The target is a DUF1795 domain-containing protein from Bacteroidota: MKNTLLLFLLSVLVSPAWSQNDSTAYLATDMRFDSLESTNRYIHPSGLSLRYPPVWTRDMRVSNNELVVYLRKNDPGDPYKFRELLTVTAETVADTNATLQQLTDLYTTMTEKTWEQYDIFFEVLAVHQLAVNGIPVVVVRARLPKLSQEKLIFIFARKQEVFTMEYTASDITFLRFTNDIWKVANSMAFLER

The starting binder is a 63-residue minibinder: MKTLKELAMSFALNSIDKEIRSFEINEEYAKKKGIEASEYFKESLETLKKMKKVAEEEVKKIK

This is the structural model for those sequences.
């Protein structure tokens, strides 16, 4: 734990808290793609469908049970700069009676506890319950200050599938892509199977 | 199929995996460009991999 913990702590010392008057700028819920013809499509085996910009790079080494997309190429002169990431994961559960609030509480509690074991604060900044194209969704705004990361996490369920769509960016770039993330979210639909 | 307890452990494991994936994707791209990984990067990735192993053992205890 020598330099790793110290490096994480040093990355947290500089606060970028300039935006004191805008706690919900990341909720760009009305953003939609102008044309779906110019988008890429992801279809999960359960029937979840969504679109994403074609300039984003999908990791084709993962199975179709998961979406991994990075939002831009690394700068060739700085390849270790954090790359903004969008993921979609799904879990099949036996208990179909859990409410979305219960699933969200489970998510936040376990995630906070897991990171705390390593002295890494997983900070939940806000939780929003809303609908995206008629799909009930909980949106969690979170950050990992030691890693200089901010996250927007969408939790939703259908039948026996629990989905997590997660956007992760640096604290500097987080708001740069939230409009596009909401275009992706607003493209979500469940296809008939 | 997962119980709610198994789902909770999946949330934890997936949270760590997403960070590992982020670091590995950037490392792989750097290798294609012939650039060496920084010490910070290597230590962070090793820490995340250790976290994952601990979390996987926790999952085994509930099965």
């Amino acid at each position: 734990m020598k330099n790793t913990l110290l490096l994480f702590l040093l990355s947290v010392l500089v606060s970028p808290a300039w935006s004191q008057n805008d706690s919900t700028a990341y909720l760009a819920t009305d953003m939609r793609f102008d044309s779906l013809e110019s988008t890429n499509r992801y279809i999960h085996p359960s029937g979840l469908s969504l679109r994403y910009p074609p300039v984003w790079t999908r990791d084709m080494r993962v199975s179709n049970n998961e979406l991994v997309v990075y939002l831009r190429k690394n700068d060739p002169g700085d390849p270790y700069k954090f790359r903004e990431l969008l993921t979609v994961t799904a879990e099949t559960v036996a208990d179909t009676n859990a409410t979305l609030q219960q699933l969200t509480d489970l998510y936040t509690t376990m995630t906070e506890k897991t990171w705390e074991q390593y002295d890494i604060f997983f900070e939940v900044l806000a939780v929003h319950q809303l609908a995206v194209n008629g799909i009930p969704v909980v949106v969690v705004r979170a950050r990992l200050p030691k890693l200089s990361q901010e996250k927007l996490i969408f939790i939703f369920a259908r039948k026996q599938e629990v989905f997590t769509m997660e956007y992760t960016a640096s604290d500097i770039t987080f708001l740069r892509f939230t409009n596009d993330i909401w275009k992706v979210a607003n493209s979500m639909a469940f296809l008939e199977r | 199929m997962k119980t709610l307890k198994e789902l909770a452990m999946s949330f934890a494991l997936n949270s760590i995996d997403k960070e590992i994936r982020s670091f590995e994707i950037n490392e792989e791209y750097a290798k294609k460009k012939g650039i060496e990984a920084s010490e910070y990067f290597k230590e962070s990735l090793e820490t995340l991999k250790k976290m994952k192993k601990v979390a996987e053992e926790e999952v085994k205890k509930i099965k």

The site spans a strand surface around target Thr87 and Glu91, a helix bearing Leu106, Tyr107 and Trp115, and a loop carrying Tyr80 to Arg83. The binder lays its first helix across it, with its second helix near Trp115. All structures and outcomes here come from a prediction model, not from measurement, and real binding may differ. Below, mutated residues belong to the binder and their contact partners to the target.

## Position 12

What does p.Ala12Ile do, where a first-helix alanine rests against target Thr114?

The variant outperforms the start in silico and becomes the working design. Ile12 reaches Tyr107, Thr111 and Trp115, probably filling a largely hydrophobic space that a methyl group cannot.

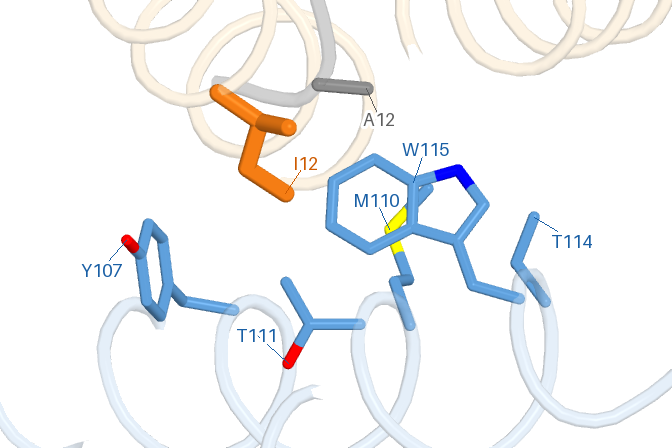
The p.Ala12Ile mutation near target Tyr107, Thr111 and Trp115, with the old side chain gray, the new one orange and target residues blue. Dashes in these pictures mark polar contacts in a single prediction; the text counts only contacts that most of the models share.

## Positions 12 and 22

How does p.Ile12Met + p.Ser22Met fare, given that Ile12 meets Tyr107, Thr111 and Trp115, and Ser22 meets Leu85?

Predicted binding is about unchanged, and the working design stays. The binder repositions, with Met12 touching Thr114 instead and Met22 reaching Phe82, Leu85 and Thr168. A loss at one position may offset a gain at the other.

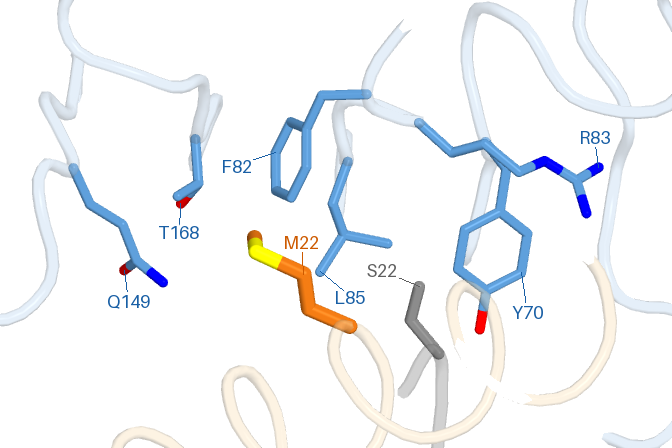
The p.Ser22Met mutation near target Phe82, Leu85 and Thr168.

## Position 25

Ile25, in the first helix, only grazes target Asp59, Tyr70 and Arg83. What follows from p.Ile25Tyr?

The variant is predicted to bind far worse and is dropped. Tyr25 lies against Tyr70 and hydrogen-bonds to Arg83, while binder Lys5 and Met9 lose Met110. The ring may disturb the helix's seating, but the contacts hardly explain so large a decline.

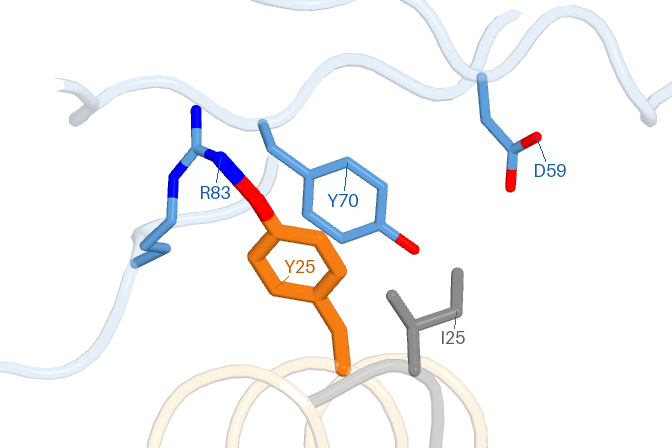
The p.Ile25Tyr mutation near target Asp59, Tyr70 and Arg83.

## Positions 36 and 50

What about p.Glu36Asp + p.Lys50Arg, where loop residue Glu36 brushes Tyr80 and second-helix Lys50 leans on Tyr118?

The pair is predicted to weaken binding and is not kept. Asp36 finds no lasting partner. Arg50 hydrogen-bonds to the Tyr118 backbone but approaches Lys146, so repulsion may contribute, though either mutation could be responsible.

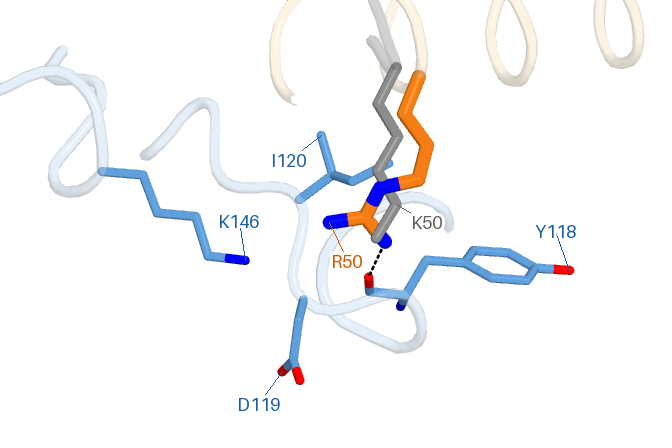
The p.Lys50Arg mutation near target Tyr118 and Lys146.

## Position 5

Early in the first helix, Lys5 lies against target Met110. How does p.Lys5Phe compare?

It underperforms in silico, so lysine stays. Phe5 only skims Leu106, suggesting that a rigid ring cannot follow the surface as lysine's flexible chain does.

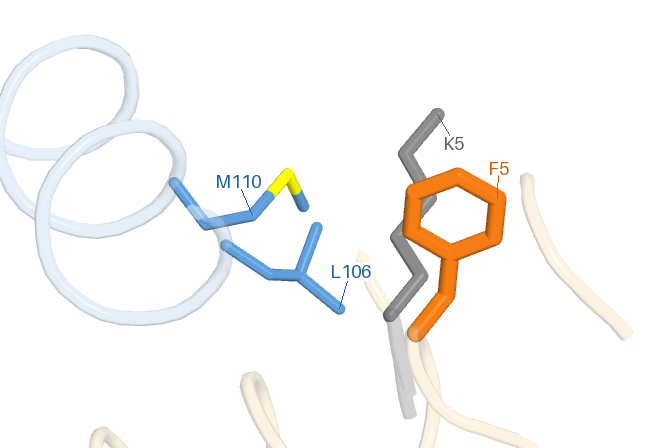
The p.Lys5Phe mutation near target Leu106 and Met110.

## Positions 18 and 55

Lys18 forms a salt bridge with Glu66 and touches Val68 and Thr87, while second-helix Ala55 just reaches Trp115. What comes of p.Lys18Arg + p.Ala55Glu?

Predicted binding is reduced, and both are discarded. Arg18 keeps Thr87 but pairs with Glu166, leaving Glu66 and Val68. Glu55 meets Thr114 and hydrogen-bonds to Tyr118. The lost Val68 contact or a charge beside aromatic residues could be the cost; the variant does not separate them.

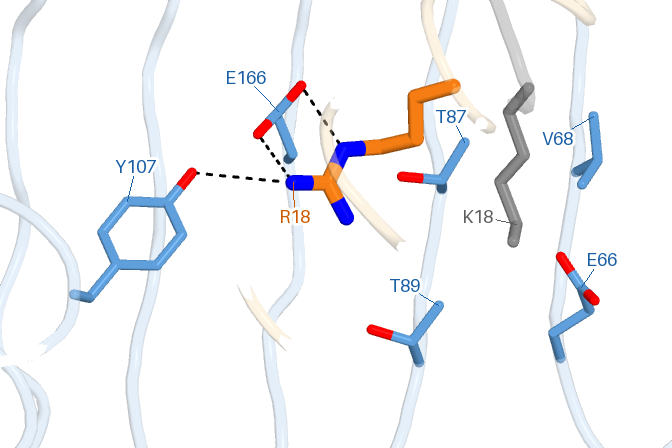
The p.Lys18Arg mutation near target Glu66, Val68, Thr87 and Glu166.

## Position 19

What is the effect of p.Glu19Tyr, at a first-helix residue that hydrogen-bonds to Gln149 and forms a salt bridge with Lys151?

The variant is less likely to bind, by the model, and is set aside. Tyr19 keeps the Gln149 bond and lies against Phe82, Lys151 and Thr168. The salt bridge is gone, and the bulky ring may suit this partly polar spot poorly.

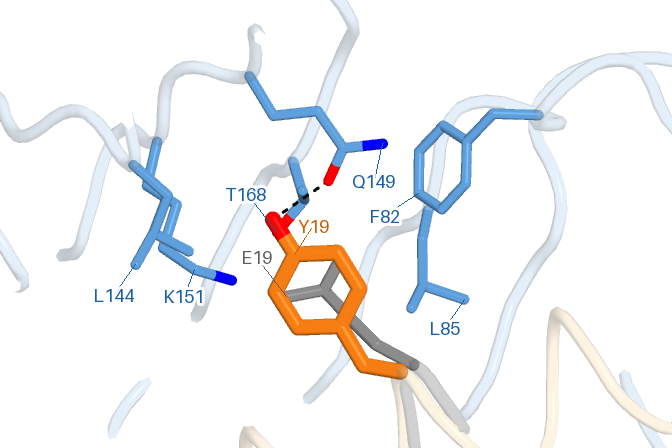
The p.Glu19Tyr mutation near target Phe82, Gln149, Lys151 and Thr168.

## Positions 19 and 41

What happens with p.Glu19Pro + p.Phe41Met, which replaces that same partner of Gln149 and Lys151, along with a second-helix ring resting on Tyr80?

The variant is predicted to bind about as well, and the working design stands. Pro19 touches Phe82 and Leu85, while Met41 has no consistent contact. The salt bridge thus seems dispensable in this combination, so its loss alone may not explain tyrosine's result.

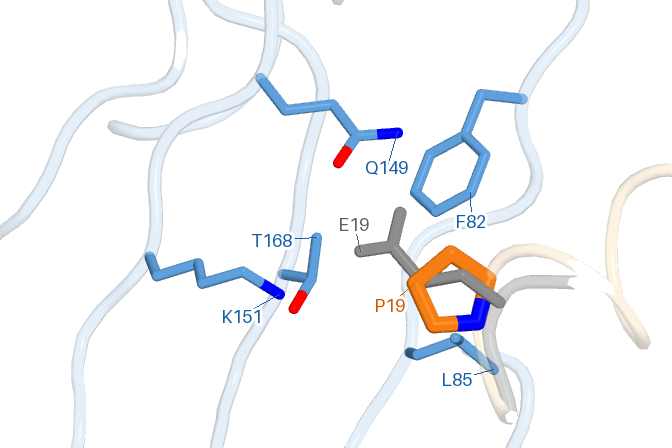
The p.Glu19Pro mutation near target Phe82, Leu85, Gln149 and Lys151.

## Position 55

How does p.Ala55Val fare, where alanine makes only glancing contact with target Trp115?

Predicted binding stays level, and alanine is retained. Val55 sits more fully against Trp115, but binder Thr47 loses Lys146. Extra contact at this edge apparently adds little.

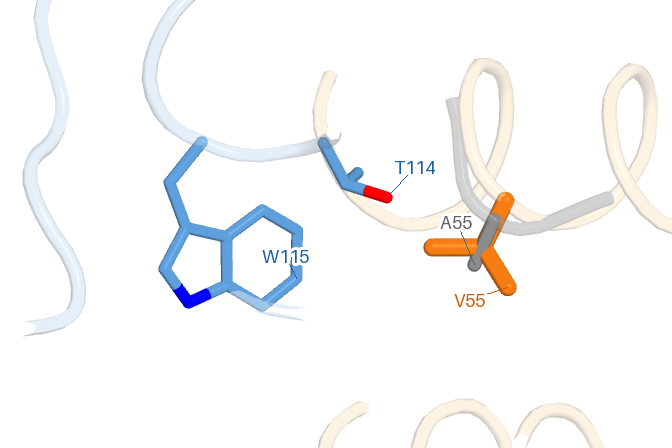
The p.Ala55Val mutation near target Thr114 and Trp115.

## Position 48

Leu48, in the second helix, nestles against target Leu147. What does p.Leu48Phe bring?

The variant is predicted to bind worse, so leucine remains. Phe48 touches both Trp115 and Leu147, but binder Lys5 loses Met110 and Phe23 loses Phe82. The larger side chain may nudge the first helix out of place.

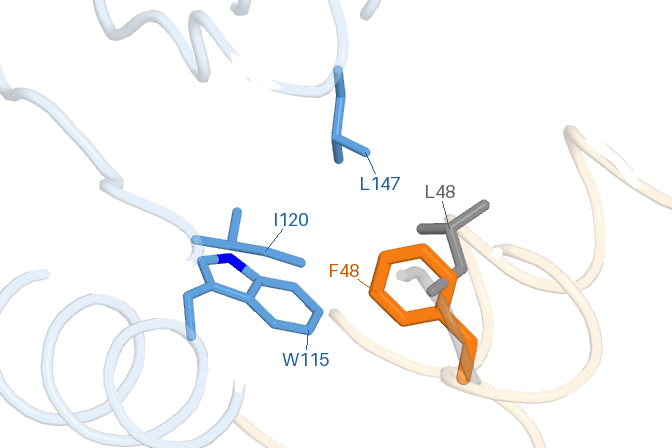
The p.Leu48Phe mutation near target Trp115 and Leu147.

## Position 31

What results from p.Lys31Pro, late in the first helix, where lysine lightly touches target Tyr80?

It underperforms the working design in silico and is left behind. Pro31 only brushes Asn74, and the binder moves on the target, loosening contacts as distant as Glu91 and Met110. Proline lacks a backbone hydrogen-bond donor and may distort the helix.

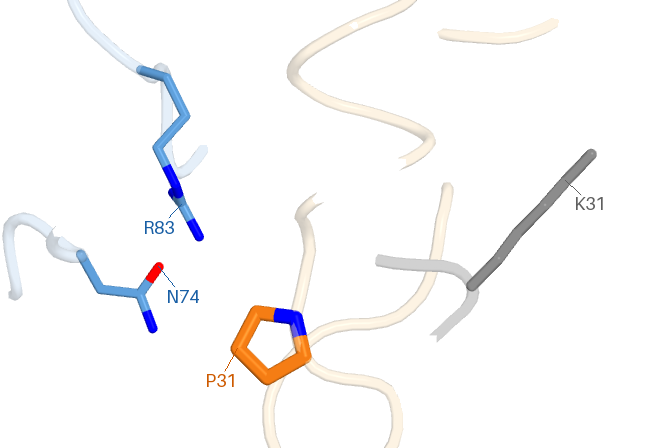
The p.Lys31Pro mutation near target Asn74 and Arg83, with the old binder laid onto the new pose.

## Position 10

Ser10, in the first helix, sits against target Glu91. How does p.Ser10Leu compare?

Predicted binding is essentially the same, and serine stays. Leu10 meets the same glutamate, a charged partner that probably offers little reward for added hydrophobic bulk.

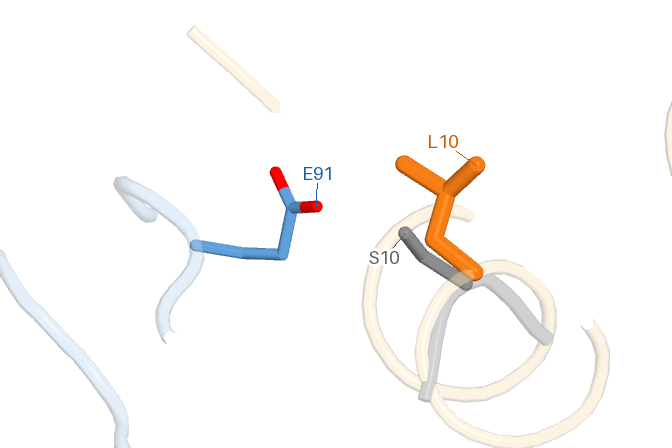
The p.Ser10Leu mutation near target Glu91.

## Positions 18 and 22

What does p.Lys18Phe + p.Ser22Glu do, given Lys18's salt bridge to Glu66 and contacts with Val68 and Thr87, and Ser22's contact with Leu85?

The pair is predicted to strengthen binding, and both mutations join Ile12 in the working design. Phe18 spreads over Glu66, Val68, Thr87 and Thr89. Glu22 lies against Tyr70 and Phe82, and holds Arg83 through a salt bridge and a hydrogen bond to its backbone. A flat ring plausibly suits the strand surface, and an acid the arginine, but neither can be credited alone.

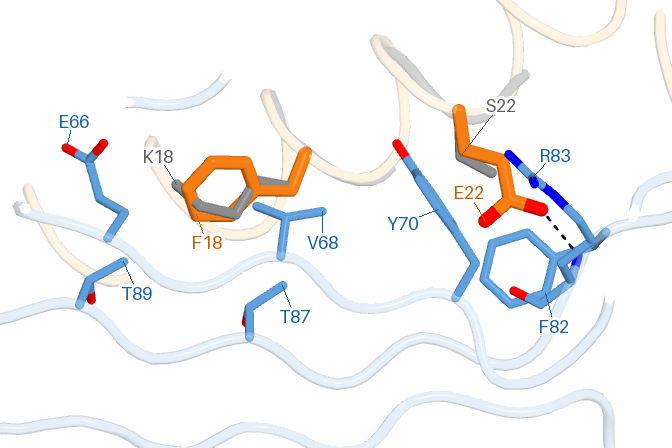
The p.Lys18Phe + p.Ser22Glu mutations near target Val68, Tyr70, Arg83, Thr87 and Thr89.

## Position 7

In the first helix, Leu7 contacts target Glu91, Val93, Leu103 and Val162. What follows from p.Leu7Val?

Predicted binding is improved, and valine enters the working design. Val7 gives up Val162 but keeps the other partners, and binder Leu4 now reaches Val93. The shorter side chain may let this end of the helix settle more snugly.

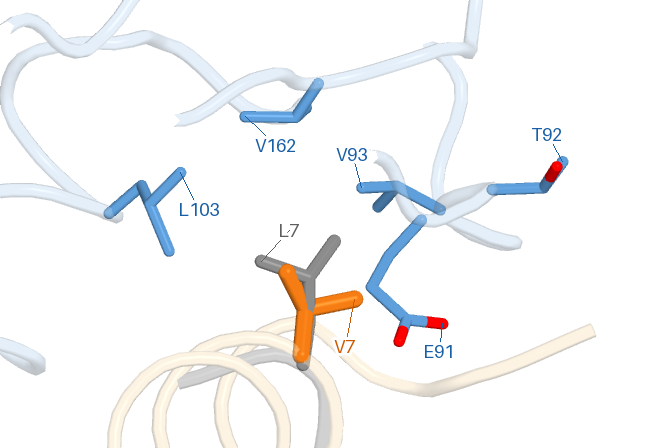
The p.Leu7Val mutation near target Glu91, Val93, Leu103 and Val162.

## Positions 22 and 23

Glu22 holds Arg83 and touches Tyr70 and Phe82, while Phe23 also rests on Phe82. What comes of swapping them with p.Glu22Phe + p.Phe23Glu?

The swap is less likely to bind, by the model, and is not adopted. Phe22 lies along Tyr70, Arg83, Glu84 and Leu85, and Glu23 takes over the salt bridge. Neither retains Phe82 or the bond to Arg83's backbone, suggesting that placement matters beyond charge pairing.

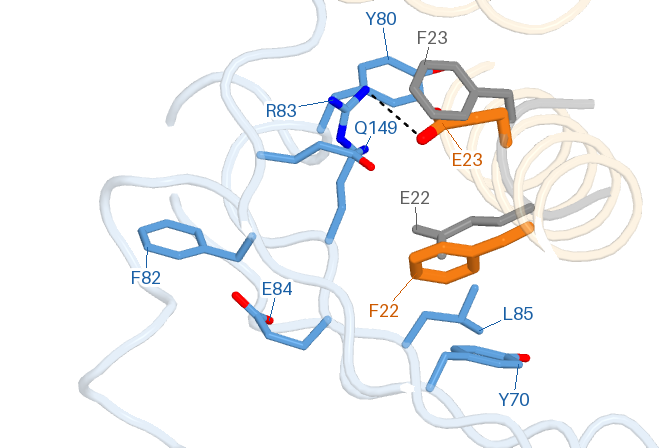
The p.Glu22Phe + p.Phe23Glu mutations near target Tyr70, Phe82, Arg83 and Leu85.

## What the predictions favor

The best design carries p.Leu7Val + p.Ala12Ile + p.Lys18Phe + p.Ser22Glu and far outperforms the start in silico, with a confidently modelled interface: MKTLKEVAMSFILNSIDFEIREFEINEEYAKKKGIEASEYFKESLETLKKMKKVAEEEVKKIK

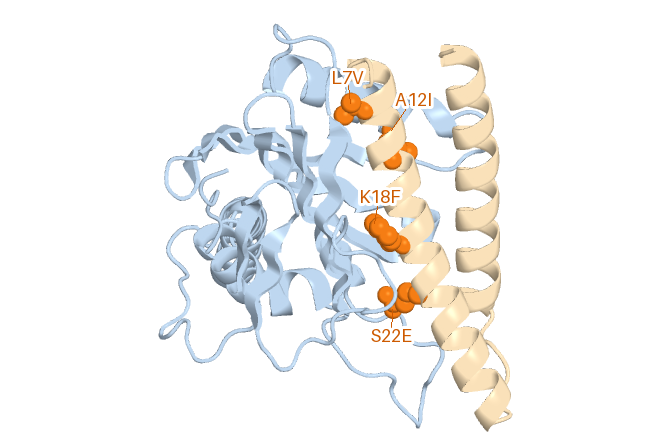
The whole final complex, with the target pale blue, the binder pale orange and side chains that differ from the start as orange spheres.

The binder's first helix carries most of the interface. The predictions favor a compact hydrophobic side chain at binder position 7, facing target Val93 and Leu103, and a branched one at 12, facing Tyr107 and Trp115. They also favor, as a pair, an aromatic ring at 18 over Val68 and Thr87 and an acid at 22 beside Arg83. In support, binder Phe11 covers the strands around Phe163, Glu19 pairs with Lys151, Phe23 meets Phe82, and the second helix rests on Trp115, Tyr118 and Leu147.

The predictions argue against aromatic rings at binder positions 5, 19, 25 and 48, proline at 31, and exchanging the residues at 22 and 23. Added hydrophobic bulk at 10 or 55 brings no predicted gain. This target appears to reward side chains that fit each patch while leaving the long helix well seated.